Engineer: The target is an Rhs family protein from Gammaproteobacteria: MVSGANGGSRALQVLPEFTNGRKAFEHYAKHSKGVVLGKKGNVKAKPGGADVPEFASYDAYVGAASSFWSPSARKGILEGTRADGSILRFEPSTGYFGVMRNGKISTFFRPDGDGLKYFKDQL

The starting nanobody, numbered sequentially along its chain, is: QLQLVESGGGLVQAGGSLRLSCTASGSIGFSGWFRQGPGKEREFVAVIFSDDGMTYYVDSVKGRFTISRDNAKNTLYLQMNSLKSEDTAVYYCAAESTENIRSLYWGKGTRVTVSS

The two are predicted to dock like this:
Amino acid sequence: MVSGANGGSRALQVLPEFTNGRKAFEHYAKHSKGVVLGKKGNVKAKPGGADVPEFASYDAYVGAASSFWSPSARKGILEGTRADGSILRFEPSTGYFGVMRNGKISTFFRPDGDGLKYFKDQL
Amino acid sequence: QLQLVESGGGLVQAGGSLRLSCTASGSIGFSGWFRQGPGKEREFVAVIFSDDGMTYYVDSVKGRFTISRDNAKNTLYLQMNSLKSEDTAVYYCAAESTENIRSLYWGKGTRVTVSS
């Protein structure tokens, strides 16, 4: 965590978060661990397993999901906006895909198969 | 800054029980227990969500471990029964602060060693 009065540039750059901690954990479990948190405490395997197991910890996953929206120039990230106002990003070099709505992260993962086609189909 | 202090770890024989406690310095959102065994990555063990009290357990501990929470004391518990050698790990308390959900706050961990 970084904070700074008057001299801290990190205070001027607020990266988005998931809507709440529950959403963040559910997406971490699903995409990093291949585990779906179902109703009434049920835990089940995600079909196909984890799609971003390289983010092995909760903090790594949530940090990656947030950093995906950094204002980095020239990363080759594609971006589009749905009619409902959702903003989608896709990074061809990694296959990472993310969705943001109303300033909050909806999801972050690597789609199976052709990620560019997936991105275009989600617009 | 939220601080979390675990206690209750120790050496126990297989089949035994331990109760871990984690006291938070302030109000917490969702919280849980994670563990890191020798040569392994840190994995979630159990979580409890503050909005509806729902609990989730990794399959390897379901039916043996129980997570619970005393909100008045800002304290999270893990009751561990029927302990097995594969439960040997450093156990970490983790919690979301109600002020900022960007990442979890972590305790320093408490060691649990299960001997046969």
């Amino acid at each position: 965590m970084v904070s700074g009065a008057n001299g801290g540039s990190r205070a001027l750059q607020v990266l988005p978060e998931f809507t709440n901690g529950r959403k963040a954990f559910e997406h971490y479990a699903k995409h990093s661990k291949g585990v779906v948190l179902g109703k009434k405490g049920n835990v089940k395997a995600k079909p196909g397993g984890a799609d971003v197991p390289e983010f092995a910890s909760y903090d790594a996953y949530v940090g990656a999901a947030s950093s995906f929206w950094s204002p980095s120039a020239r990363k080759g990230i594609l971006e589009g906006t749905r009619a409902d106002g959702s903003i989608l990003r896709f990074e061809p070099s990694t296959g990472y895909f993310g969705v943001m709505r109303n300033g909050k992260i909806s999801t972050f993962f690597r789609p199976d198969g052709d990620g560019l086609k997936y991105f275009k189909d989600q617009l | 800054q939220l601080q979390l202090v675990e206690s209750g770890g120790g050496l126990v024989q297989a089949g035994g029980s331990l109760r871990l406690s984690c006291t938070a310095s302030g109000s917490i959102g969702f919280s849980g227990w994670f563990r890191q065994g020798p040569g392994k990555e840190r994995e979630f063990v159990a979580v409890i969500f503050s909005d509806d009290g729902m609990t989730y357990y990794v399959d390897s501990v379901k039916g043996r471990f129980t997570i619970s929470r005393d909100n008045a004391k800002n304290t999270l518990y893990l009751q561990m029964n029927s302990l097995k050698s594969e439960d040997t790990a450093v156990y970490y308390c983790a919690a979301e602060s109600t002020e900022n959900i960007r990442s979890l706050y972590w305790g320093k961990g408490t060691r649990v060693t299960v001997s046969s």

Analyst: All structures and binding effects here are computed predictions, and experiments might show something different.

Engineer: The first candidate is M54->G in the binder, whose methionine rests against target K40. What happens?

Analyst: Predicted binding is much weaker, and no reliable pose emerges. Glycine removes the side chain and frees the backbone, which may loosen this binder loop.

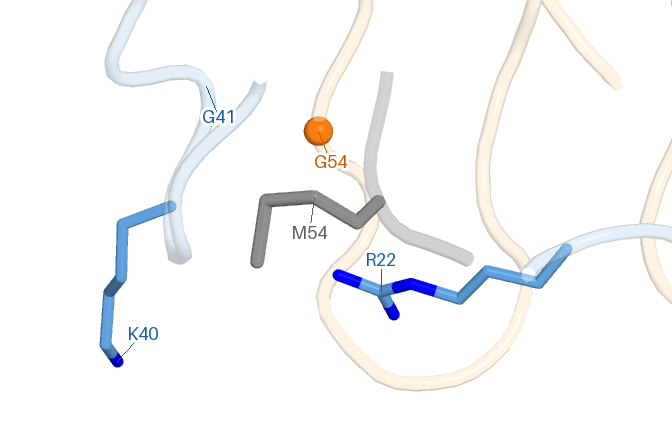
M54->G is shown near target R22, K40 and G41, with the old side chain gray, the new one orange and target residues blue. Only one of the repeated predictions is pictured each time, with dashes for its possible hydrogen bonds; the text follows the consensus of the predictions, so the two can differ.

Engineer: What about Y56->A? The tyrosine lies against target L37, G41, N42 and V43 and hydrogen-bonds to the G38 backbone.

Analyst: That is a large predicted loss, with no dependable placement of the binder. Alanine presumably can neither cover those target strands nor replace the hydrogen bond.

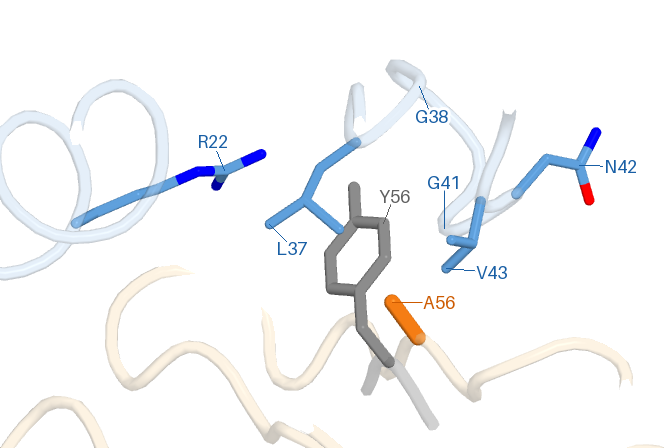
Y56->A is shown with target L37, G38, G41, N42 and V43.

Engineer: Binder F49 contacts target R22, F25 and L37. How does F49->Q fare?

Analyst: It comes out far behind in the prediction, and its pose is uncertain. A polar amide is probably a poor substitute for a ring on this largely nonpolar patch.

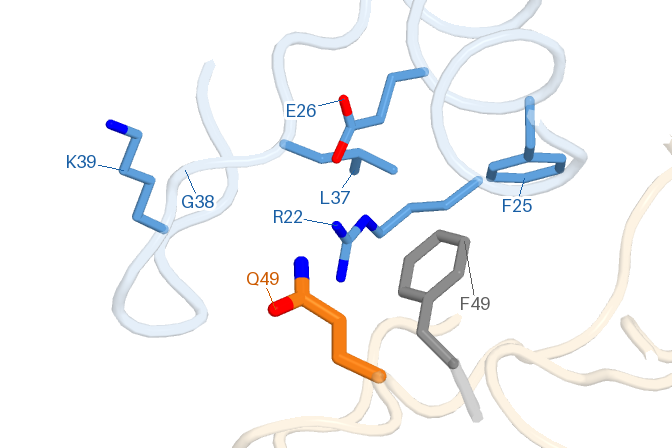
F49->Q is shown with target R22, F25 and L37.

Engineer: And V47->W, where the valine touches target F25?

Analyst: It is predicted to bind much more weakly. There is no trustworthy pose to inspect, but tryptophan may be too bulky beside that target helix.

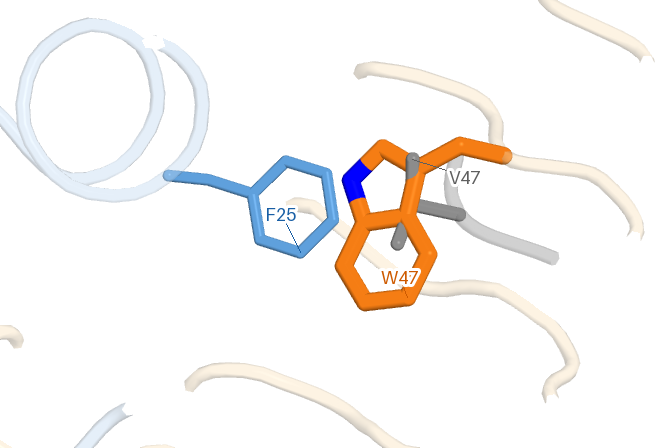
V47->W is shown beside target F25.

Engineer: Binder S103 only grazes target Y58 and D59. What does S103->G do?

Analyst: Predicted binding is about the same, so the starting design remains the baseline. Glycine just brushes target E17, and the serine apparently contributes little.

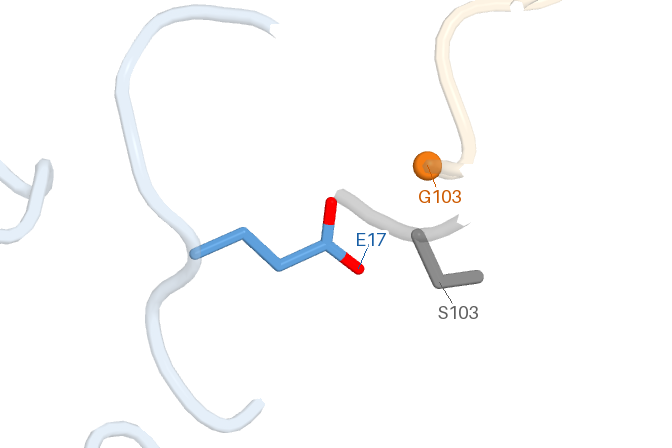
S103->G is shown near target E17, with the old binder laid onto the new pose.

Engineer: What about E96->Q? The glutamate hydrogen-bonds to the backbone of target G21.

Analyst: It is a predicted gain and becomes the baseline. Glutamine sits against G21 and hydrogen-bonds to target Y58, while binder F44 trades target F25 for V43. A neutral amide, able to donate and accept hydrogen bonds, probably suits this spot better than an acid.

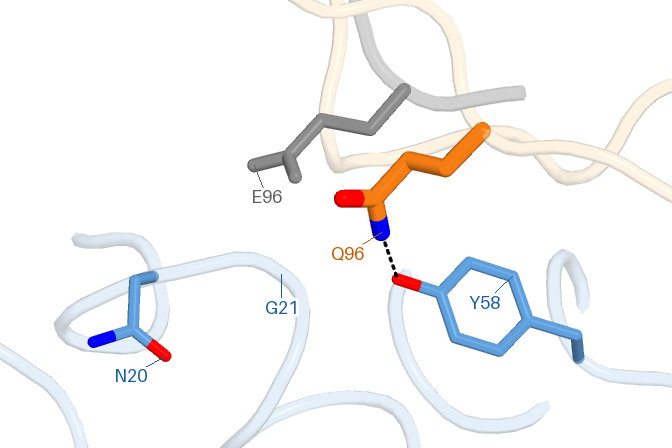
E96->Q is shown with target N20, G21 and Y58.

Engineer: How about S103->R, replacing the serine that skims target Y58 and D59?

Analyst: This candidate is predicted to bind more tightly, and the mutation is kept. Arginine forms a salt bridge with D59, likely because it has the reach and positive charge that serine and glycine lack.

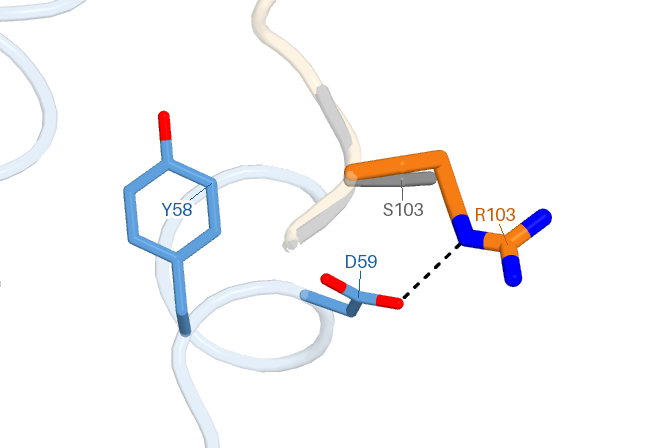
S103->R is shown with target Y58 and D59.

Engineer: Binder I28 has no consistent contact with the target. What comes of I28->Q?

Analyst: The prediction is essentially unchanged, and the baseline keeps isoleucine. Glutamine finds no lasting partner either, suggesting that the position lies outside the interface.

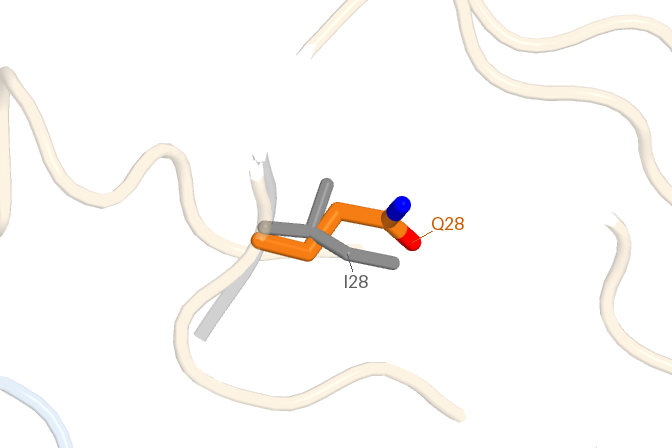
I28->Q is shown with no target residue close enough to draw.

Engineer: Its neighbor G29 also lacks a consistent contact. What about G29->N?

Analyst: Predicted binding is stronger, so N29 joins the baseline. It only brushes target G21, while binder R103 now also nestles against target D59. Binder F34 and V47 lose contact with target F25, and binder M54 with target K40, so that last contact seems dispensable. These changes don't clearly explain the gain, though asparagine may steady the loop.

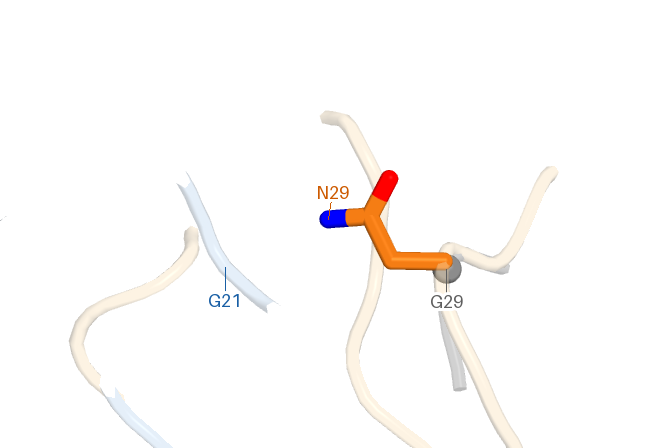
G29->N is shown near target G21.

Engineer: And T55->L, where the threonine makes glancing contact with target G41?

Analyst: It is predicted to impair binding severely. Leucine touches G41 just as lightly, while binder F34 and F44 pick up target F25 and V43, respectively. The contacts leave this loss unexplained.

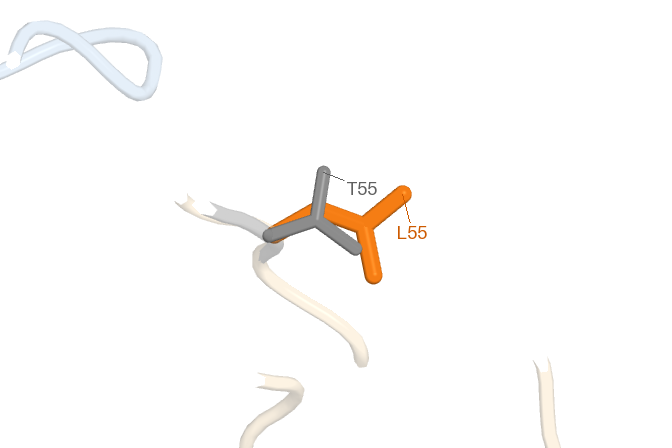
T55->L is shown with no target residue near enough to draw.

Engineer: What does F49->Y do, given that the phenylalanine sits against target R22, F25 and L37?

Analyst: It brings a large predicted loss. Tyrosine keeps only R22, although binder F34 and V47 regain F25 and binder Y56 settles against target G38. The added hydroxyl may keep the ring from seating between helix and strand.

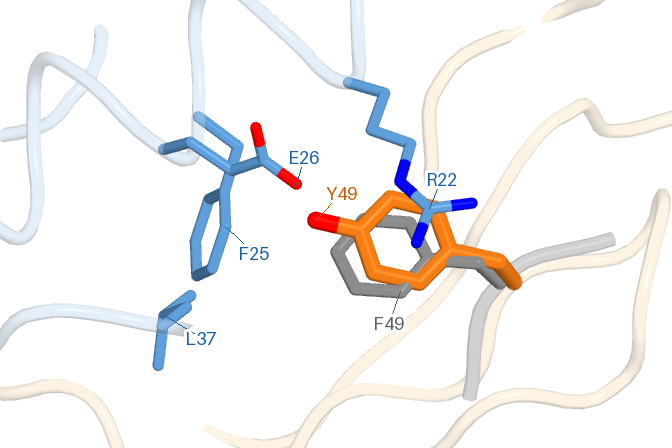
F49->Y is shown with target R22, F25, E26 and L37.

Engineer: Binder R102 lies against target E17 and V62, forms a salt bridge with E17 and hydrogen-bonds to the L15 backbone. What about R102->A?

Analyst: It comes out roughly level in the prediction, and arginine stays. Alanine merely grazes target Y58, D59 and V62. Arginine's contacts may barely repay the cost of ordering it and stripping away its water.

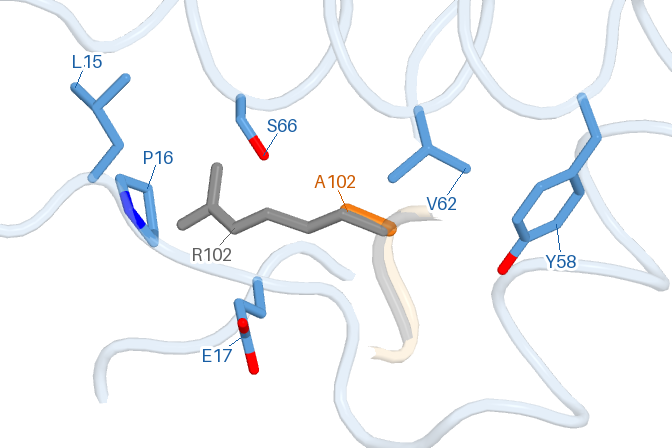
R102->A is shown with target L15, E17, Y58 and V62.

Engineer: And R102->V, replacing the same arginine at target L15, E17 and V62?

Analyst: Predicted binding is far weaker. Valine still touches E17 and V62, without the polar bonds, and binder M54 regains target K40. Since alanine also lacks those bonds, the likelier cause is that valine's branching next to the backbone strains the loop.

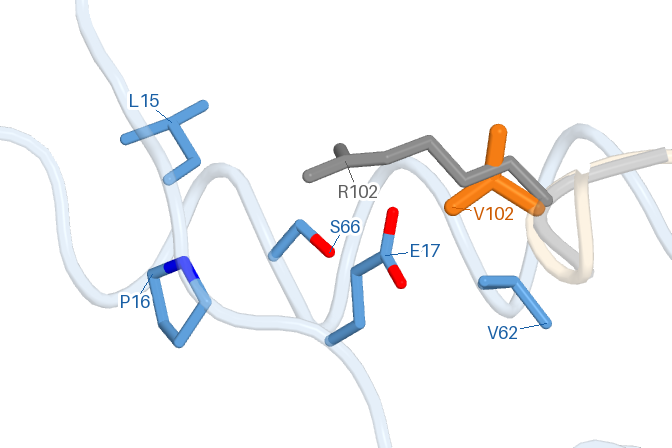
R102->V is shown with target L15, E17 and V62.

Engineer: How does Y56->K fare? The tyrosine covers target L37 and G41 through V43 and bonds to the G38 backbone.

Analyst: It falls far behind the baseline in the prediction, with no reliable pose. Lysine, like alanine, lacks the flat ring and hydroxyl that these strands seem to favor.

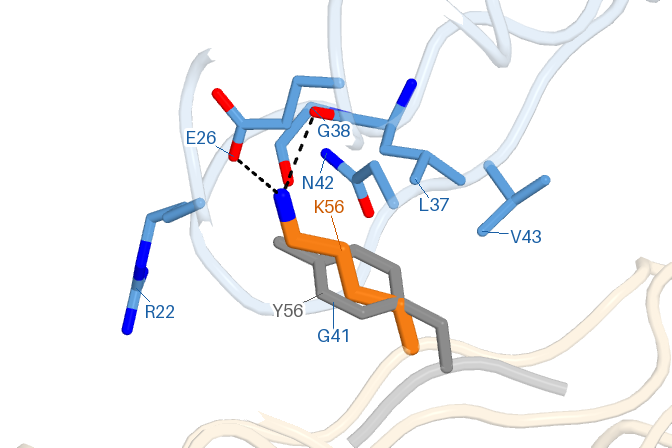
Y56->K is shown with target L37, G38, G41, N42 and V43.

Engineer: Binder L104 leans on target Y58, and its backbone hydrogen-bonds to target D59. What happens with L104->V?

Analyst: The candidate is predicted to bind much more weakly. Valine holds no stable contact and the binder shifts. Binder F49 loses target L37, while binder Q96 and R102 lose hydrogen bonds to the target backbone at G21 and L15. Leucine's reach probably helps set the whole orientation.

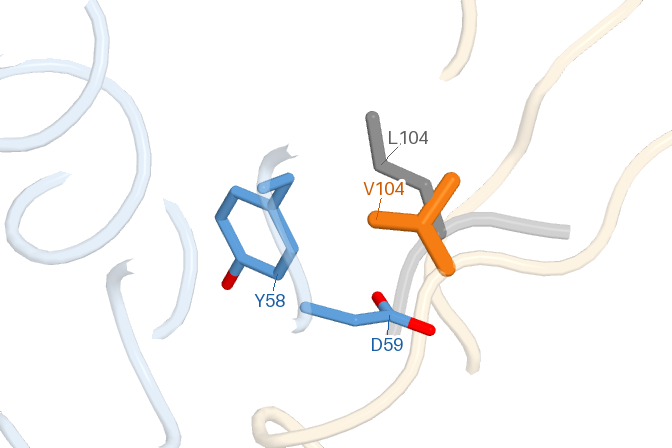
L104->V is shown with target Y58 and D59.

Engineer: What about F49->S, at the ring that meets target R22, F25 and L37?

Analyst: The predicted loss is large, and the binder's placement is uncertain. Together with glutamine and tyrosine, serine suggests that this site needs a large, wholly nonpolar side chain.

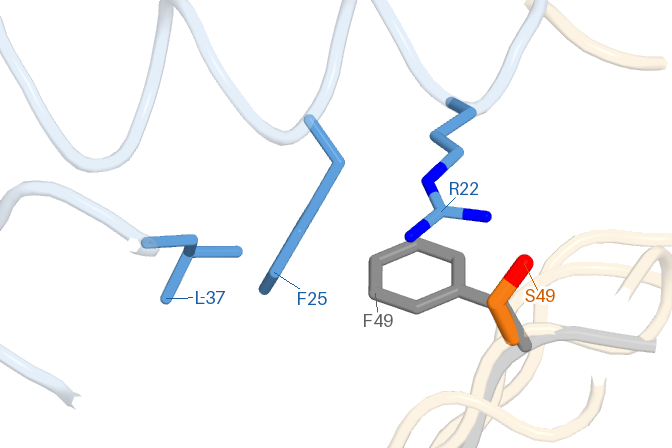
F49->S is shown with target R22, F25 and L37, with the variant laid onto the earlier design's pose.

Engineer: In the baseline, binder Q96 touches target G21 and hydrogen-bonds to its backbone and to target Y58. What does Q96->D do?

Analyst: It is predicted to impair binding greatly, so glutamine stays. Aspartate scarcely reaches G21 and makes neither bond. Binder R103 sits less snugly on target D59, though binder V47 regains target F25. Aspartate is probably too short, and it restores the negative charge that glutamate carried.

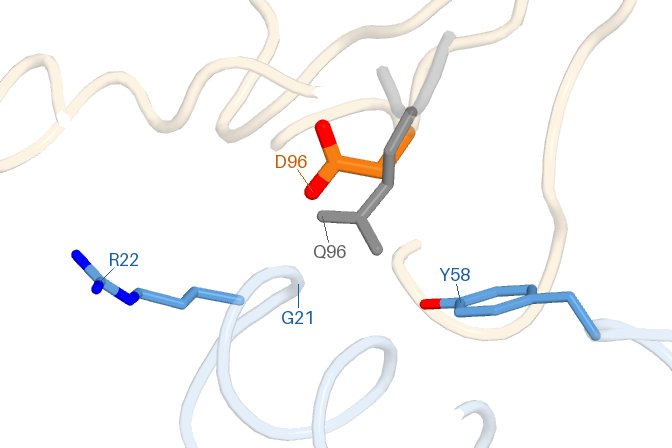
Q96->D is shown with target G21, R22 and Y58.

Engineer: Which design is best overall?

Analyst: The one carrying G29->N, E96->Q and S103->R comes out far ahead of the start in the prediction, with a confidently modelled interface: QLQLVESGGGLVQAGGSLRLSCTASGSINFSGWFRQGPGKEREFVAVIFSDDGMTYYVDSVKGRFTISRDNAKNTLYLQMNSLKSEDTAVYYCAAQSTENIRRLYWGKGTRVTVSS

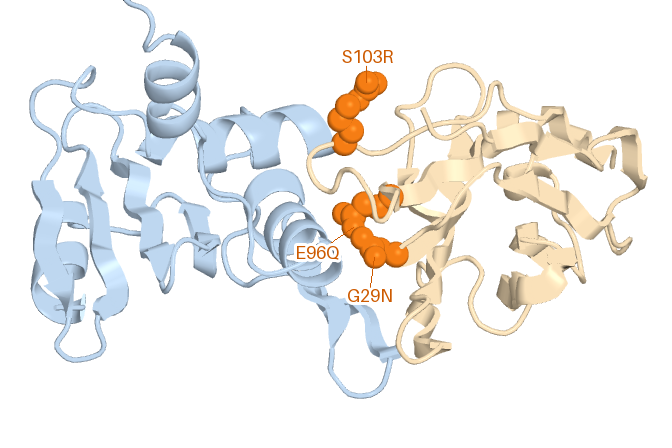
The final complex shows the target in pale blue, the binder in pale orange and the side chains from G29->N, E96->Q and S103->R as orange spheres.

Engineer: What does this target want from a binder?

Analyst: The predictions favor three anchors: phenylalanine at binder 49 against target R22, F25 and L37, tyrosine at 56 across the target strands, and leucine at 104 on target Y58. Around them, they favor glutamine at 96 to bond with target G21 and Y58, and arginine at 103 to pair with target D59. Asparagine at 29 also helps, for unclear reasons. Binder D51 and D52 form salt bridges with target R22, though no candidate tests them.

The predictions argue against polar groups at binder 49, losing the ring at 56, an acid at 96 and valine at 102 or 104, although 102 tolerates alanine. They also disfavor tryptophan at 47, glycine at 54 and leucine at 55, even though those positions make little contact with the target in the final design.